# Tuning a minibinder against a DUF4262 protein

The starting design is an 84-residue minibinder that lays its fourth strand alongside a strand of its target, a DUF4262 domain-containing protein from Phyllobacteriaceae.

Target sequence: MPAPTDDGERQFLDIIERHGWHVMFVLGNDEGPGFAYSSGIYKLTGKPEVIVFSLPRQVAHFVINDYAERAKAGQTLEAGGFYDEFLEGHPVTFVAADAPDRDREYTTWASWFYDRQSFPVLQMVYPDTRSGAFPWQPGYREEWRELQPLLGNPVILN

Starting binder: MPPRERLRADALDAFLDAARRGEDVTIVVRLRDLFVDDDDPREVRVYLKPDRDDPAGRATINVYALDGNWSTPLNIRYRDRRRR

Modelled complex:
Amino acid sequence: MPAPTDDGERQFLDIIERHGWHVMFVLGNDEGPGFAYSSGIYKLTGKPEVIVFSLPRQVAHFVINDYAERAKAGQTLEAGGFYDEFLEGHPVTFVAADAPDRDREYTTWASWFYDRQSFPVLQMVYPDTRSGAFPWQPGYREEWRELQPLLGNPVILN
Amino acid sequence: MPPRERLRADALDAFLDAARRGEDVTIVVRLRDLFVDDDDPREVRVYLKPDRDDPAGRATINVYALDGNWSTPLNIRYRDRRRR
């Protein structure tokens, strides 16, 4: 765990100490979509951190906390598994987020928290609500692809 | 598709003014007074930390939940870099 150098870093670490994990909301801009991710779940539980793209703040906060509570209770959520308990009416799946720019471009505060050591991350991926298709499947709306970039390769379980 | 969150113009102007003066800011405000189209009355702590030596004129605003486990970093540009 790194030494903080300012009040923001101190408050980030204080949140993880008091609550067990922190949720970062990164707002979208003209360079890319917004996203949210956790820091501290891996230290607390031994299970991956989680990242999700392009959900409203309240929804992203809910699904990340729900994932974290399940991890804290000992549940292993698998890349390629389908779970219908996070978003009402829709399954989600997970992709191992192992893209080489992950730490620099996305989970930067988690990378700082783990002192630039390796840590696992799952991307929570949700379907197109119109078709039920995931980004790699036919029927996923093309205009949504930039809103949910994949930080790894999907696992097809069959 | 969810809308992008944006700072209210009056909040953005206040942060830009403080950053141009090289002033650190720590304040408590409600989310609904900070972001456009946000009706959430919950309070947040806001840290503005201008990088006084950054030639690009950028500063980071960190917004932390007072009662919760989340934060949002925002980057703003407080200096005009003409012809760039």

Binder N69 and S71 pair with the target's backbone at V23 and F25. Binder Y64 leans on a target helix, while binder E5 and D38 form salt bridges with target R57. All structures here are computer-generated, and all binding effects are predicted from them, not measured.

Each round alters the template, the best design so far, and only improvements carry forward. Residues belong to the binder unless marked as the target's.

## Round 1

Problem: Loop residue E5 rests on target L27 and pairs with target R57, which D40 only grazes. Would you expect E5→W/D40→R to give a stronger or weaker binder?

Solution: Much weaker, in the prediction. No reliable bound arrangement emerges. Losing a salt bridge and adding positive charge near an arginine could both contribute.

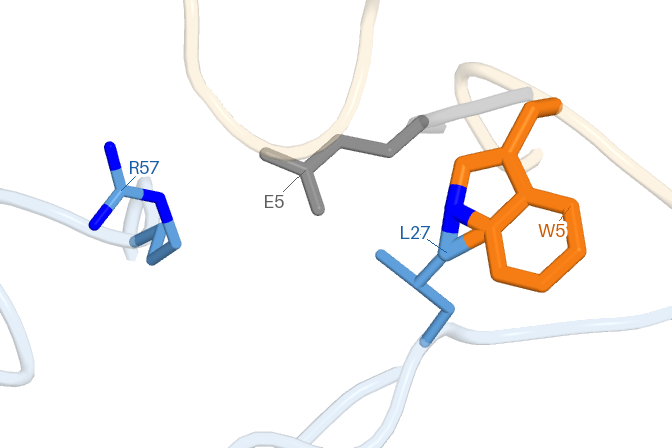
E5→W beside target L27 and R57, with the old side chain gray, the new one orange and target residues blue. Here and below, any dashes link polar atoms that lie close in one sampled model; the text goes by what most predictions agree on, which may be fewer bonds.

## Round 2

Problem: Y64, on strand 3, lies against target G8, Q11, F12 and I15 and hydrogen-bonds to the glycine's backbone. Would Y64→E tighten or loosen the modelled grip?

Solution: Loosen it. The binder's placement becomes uncertain, probably because a charged glutamate cannot replace a ring on this largely nonpolar helix face.

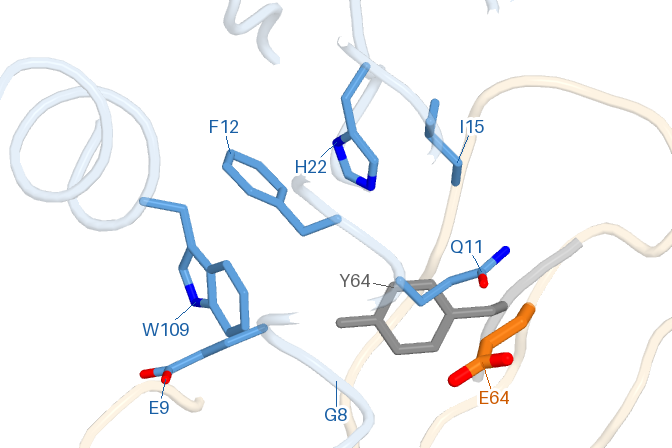
Y64→E with target G8, Q11, F12 and I15.

## Round 3

Problem: E5 contacts target L27 and R57, and loop residue F35 skims that leucine. What's the predicted binding verdict on E5→A/F35→Y?

Solution: Unfavorable: weaker binding. The variant finds no convincing fit. The missing salt bridge is again a suspect, although its effect cannot be separated from that of the tyrosine.

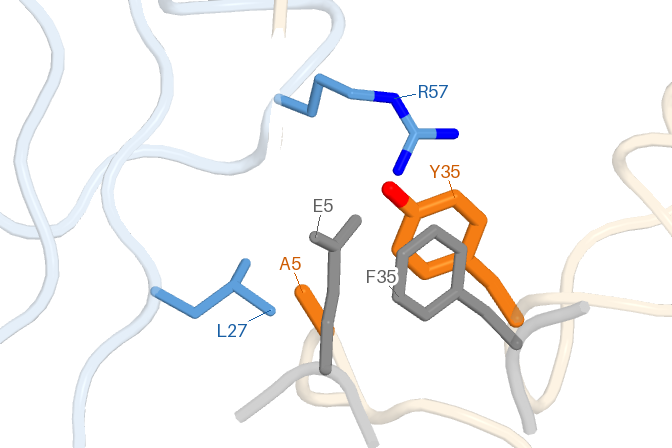
E5→A/F35→Y overlaid on the template's pose, near target L27 and R57.

## Round 4

Problem: F35 brushes target L27, while S71, on strand 4, hydrogen-bonds to target H22 and pairs backbones with target V23 and F25. Is F35→I/S71→A harmful or helpful to the modelled complex?

Solution: Very harmful. No dependable docking remains. Alanine can still pair through its backbone but lacks serine's hydroxyl, which may matter beside the histidine. The isoleucine could share the blame.

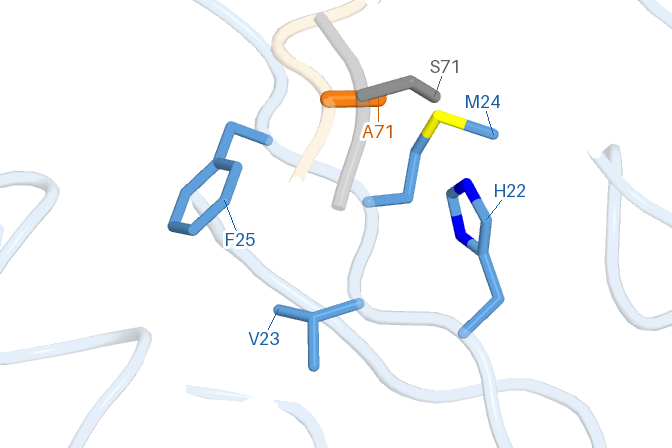
S71→A alongside target H22, V23, M24 and F25.

## Round 5

Problem: L74, on strand 4, nestles against target L27. If L74→E were made, would you predict a stronger or weaker binder?

Solution: Far weaker. The model cannot place the binder with confidence. Glutamate likely spoils a leucine-to-leucine contact, since a charge is costly to shield from water.

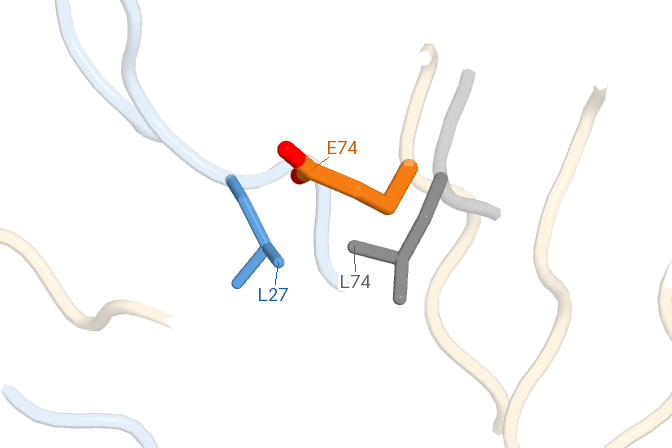
L74→E next to target L27.

## Round 6

Problem: Y64 covers target G8, Q11, F12 and I15, with a hydrogen bond to the glycine's backbone. Would Y64→F tighten or loosen the predicted grip?

Solution: Tighten it, and F64 enters the template. The ring keeps the same packing partners without the hydrogen bond, while W70 loses touch with target H61. The ring appears to be what counts, and the hydroxyl's bond may not repay the cost of shedding water.

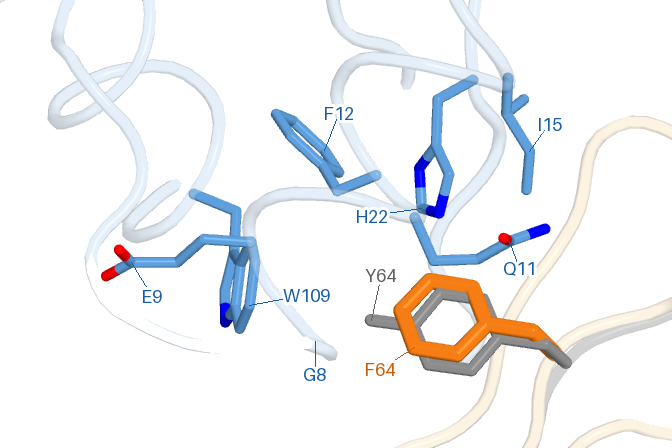
Y64→F with target G8, Q11, F12 and I15.

## Round 7

Problem: A65, on strand 3, scarcely reaches target Q11. What's the computed binding verdict on A65→I?

Solution: Strongly unfavorable: much weaker binding. No trustworthy complex forms in the model. Alanine's faint contact does not explain this; perhaps the branched side chain crowds the binder's own fold.

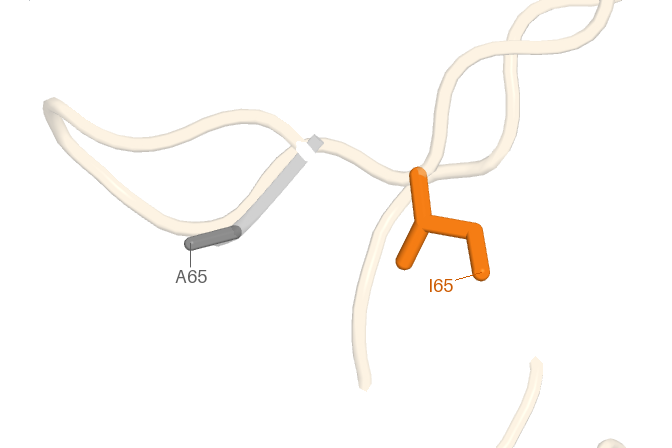
A65→I overlaid on the template's pose, with no target residue close enough to draw.

## Round 8

Problem: The backbone of loop residue G68 hydrogen-bonds to target H19. Is G68→L predicted to harm or help the complex?

Solution: Harm it badly. The binding position is left unresolved. Leucine may be too bulky for the loop that leads into the pairing strand.

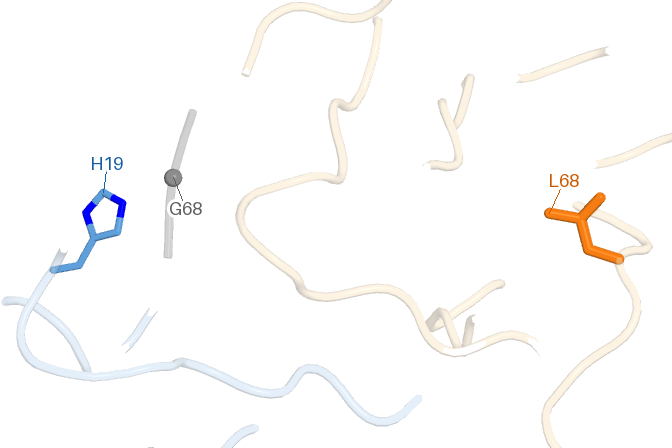
G68→L overlaid on the template's pose, near target H19.

## Round 9

Problem: In the current template, T72 on strand 4 rests on target L27. Would you expect T72→F to make a stronger or weaker binder?

Solution: Neither; predicted binding is comparable, so T72 stays. F72 meets target F25 instead, and L74 also loses target L27. The ring seems to trade one nonpolar contact for another.

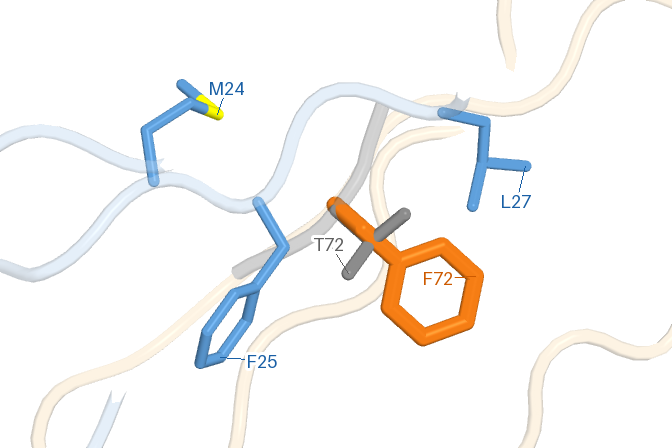
T72→F among target M24, F25 and L27.

## Round 10

Problem: Y47, on strand 2, lies over target D7, G8 and Q11. Would Y47→E tighten or loosen the computed grip?

Solution: Loosen it. E47 brings negative charge close to target D7, and F64 slips off target F12. Repulsion and the loss of the ring's packing are plausible causes.

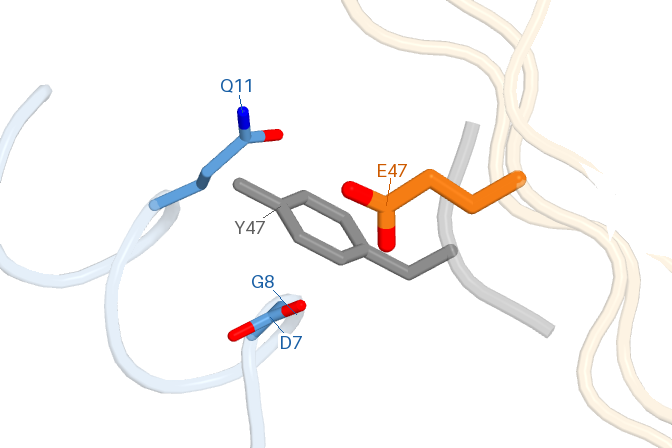
Y47→E facing target D7, G8 and Q11.

## Round 11

Problem: T72 still sits against target L27. What's the predicted binding verdict on T72→I?

Solution: Highly favorable: much stronger binding, and I72 joins the template. It contacts target F25, L27 and R57, and W70 regains target H61. Isoleucine keeps threonine's strand-friendly branching but is wholly nonpolar. Shape probably matters too, since phenylalanine brings no gain here.

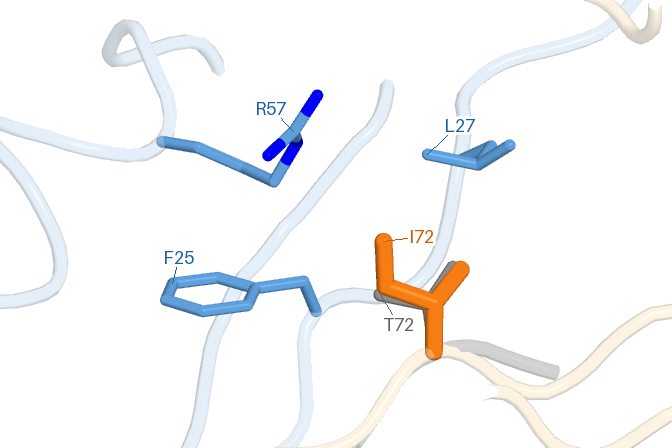
T72→I among target F25, L27 and R57.

## Round 12

Problem: K49, on strand 2, forms a salt bridge with target D6. Is K49→R harmful or helpful to the modelled complex?

Solution: Neither; it is roughly neutral, and K49 stays. R49 gives up the bridge and just grazes target D7. Y47 picks up target G8 and N62 reaches target W109, while M1 leaves target L147, so gains and losses may cancel.

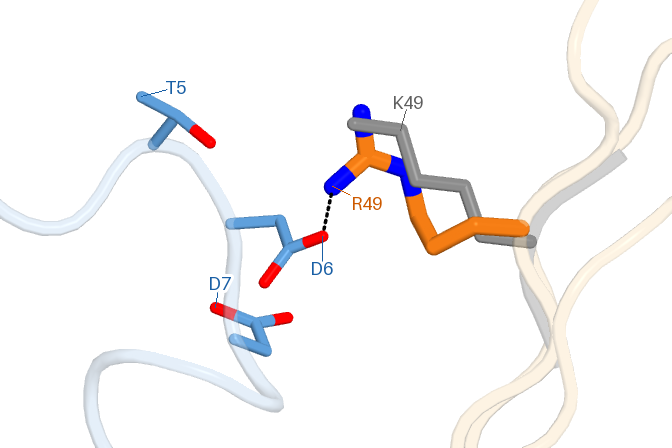
K49→R near target T5, D6 and D7.

## Round 13

Problem: G68 bonds through its backbone to target H19, and P73, on strand 4, touches target M24 and V26. With G68→A/P73→E, would you predict a stronger or weaker binder?

Solution: Stronger, and the template takes both substitutions. A68 lightly brushes target I15 and H19. E73 pairs backbones with target F25 and L27 and hydrogen-bonds to target W109. R45 also gains a hydrogen bond to target Q11, and Y47 a contact with target G8. Proline has no backbone NH, so replacing it plausibly extends the strand pairing, but neither substitution is tested alone.

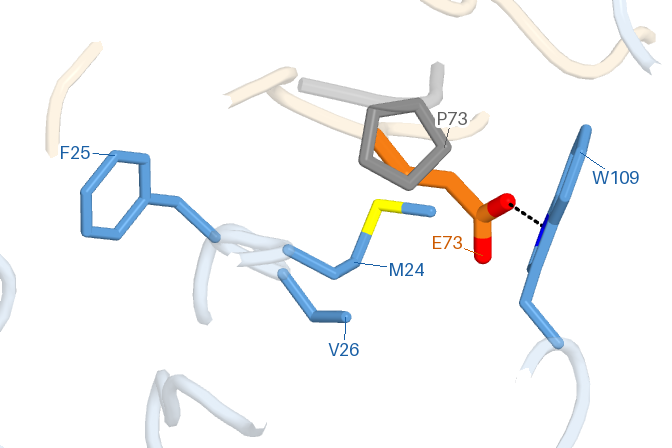
P73→E with target M24, F25, V26 and W109.

## Round 14

Problem: F64 covers target G8, Q11, F12 and I15, and I72 fits against target F25, L27 and R57. Would F64→Y/I72→M tighten or loosen the modelled grip?

Solution: Loosen it. Y64 recovers its hydrogen bond to target G8 but loses target I15. M72 keeps the same neighbors, and R4 gains a salt bridge with target D30. Round 6 casts suspicion on the tyrosine, though methionine's flexibility may also carry a cost.

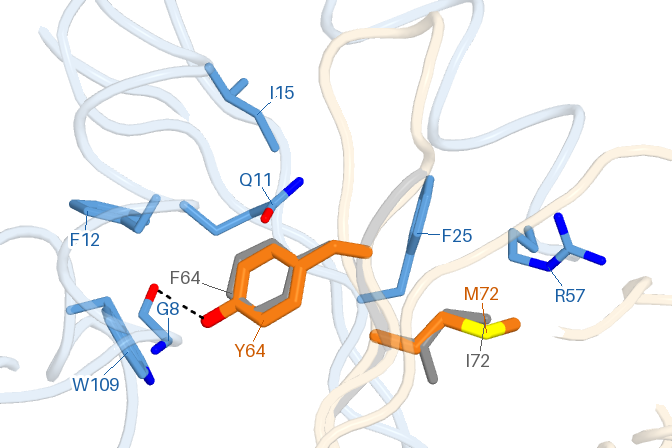
F64→Y/I72→M with target G8, Q11, F12, I15, F25 and R57.

## Round 15

Problem: Loop residue D38 makes a salt bridge with target R57. What's the expected binding verdict on D38→E?

Solution: Indifferent: no real change, so D38 stays. E38 preserves the bridge, and S71 and E73 add contacts with target M24. The loop apparently accommodates an acid of either length.

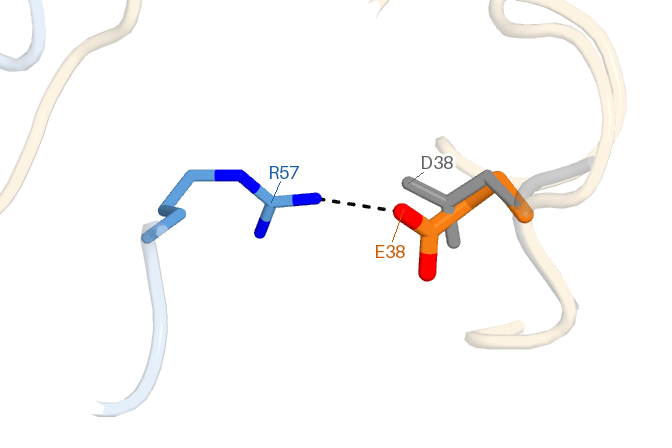
D38→E opposite target R57.

## Round 16

Problem: K49 pairs with target D6, and loop residue D67 hardly meets target H19. Is K49→R/D67→E harmful or helpful to the predicted complex?

Solution: Harmful. R49 keeps the bridge this time, and E67 remains marginal. R4 trades packing on target G28 and a hydrogen bond to target N29 for a bond to the glycine's backbone, while E73 gains target M24 and V26. These shifts offer no clear explanation. Since K49→R alone is neutral in an earlier template, E67 or the combination may be responsible.

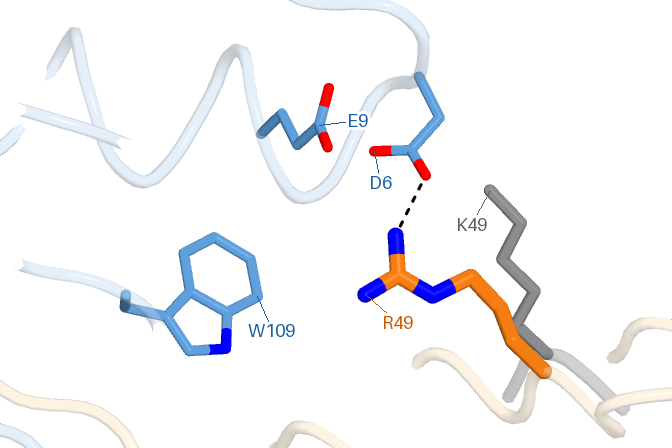
K49→R near target D6, E9 and W109.

## Round 17

Problem: Loop residue N69 touches target H19, pairs backbones with target V23 and hydrogen-bonds to target H61 and N65. Would you expect N69→Y to give a stronger or weaker binder?

Solution: Weaker, by prediction. Y69 keeps target H19 and V23 and adds target I15, but the bonds to target H61 and N65 vanish. Elsewhere, R4 loses contacts with target G28 and N29, while strand 4 gains target M24 and V26. Extra packing seemingly cannot replace asparagine's polar bonds.

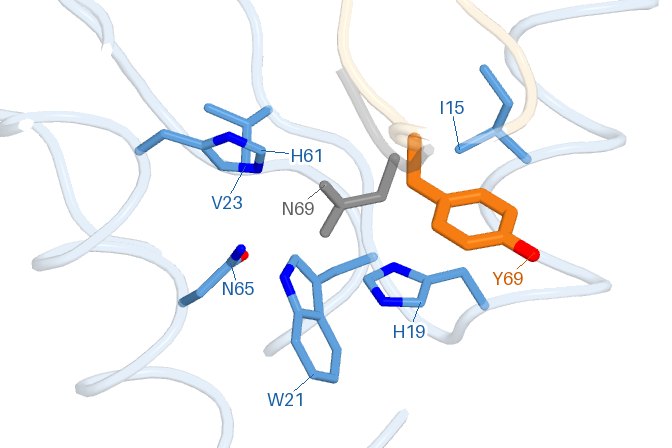
N69→Y among target I15, H19, V23, H61 and N65.

## What this target wants

The best design is the template from round 13, carrying Y64→F/G68→A/T72→I/P73→E. It is predicted to bind far better than the starting design, through a confidently modelled interface.

Final binder: MPPRERLRADALDAFLDAARRGEDVTIVVRLRDLFVDDDDPREVRVYLKPDRDDPAGRATINVFALDANWSIELNIRYRDRRRR

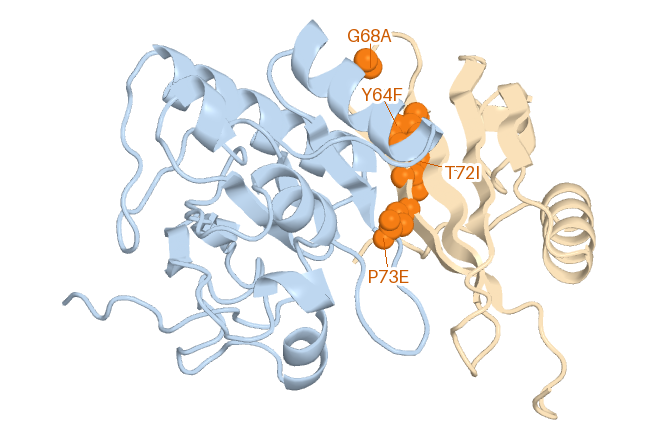
The whole final complex, with the target pale blue, the binder pale orange and side chains that differ from the start as orange spheres.

The predictions favor a binder strand paired along target V23, F25 and L27, with nonpolar W70, I72 and L74 covering those side chains. Isoleucine at 72 gives the largest predicted gain. Glutamate in place of proline at 73 is favored together with a small alanine at 68.

Against the target helix, the models prefer rings: phenylalanine at 64 and tyrosine at 47. The favored designs also keep polar N69 and S71 for hydrogen bonds, E5 and an acid at 38 facing target R57, and a positive side chain at 49 near target D6.

The predictions argue against glutamate at 47, 64 or 74 and against bulky side chains at 65, 68 or 69. Replacing E5 or S71 also looks risky, although that evidence comes only from paired substitutions.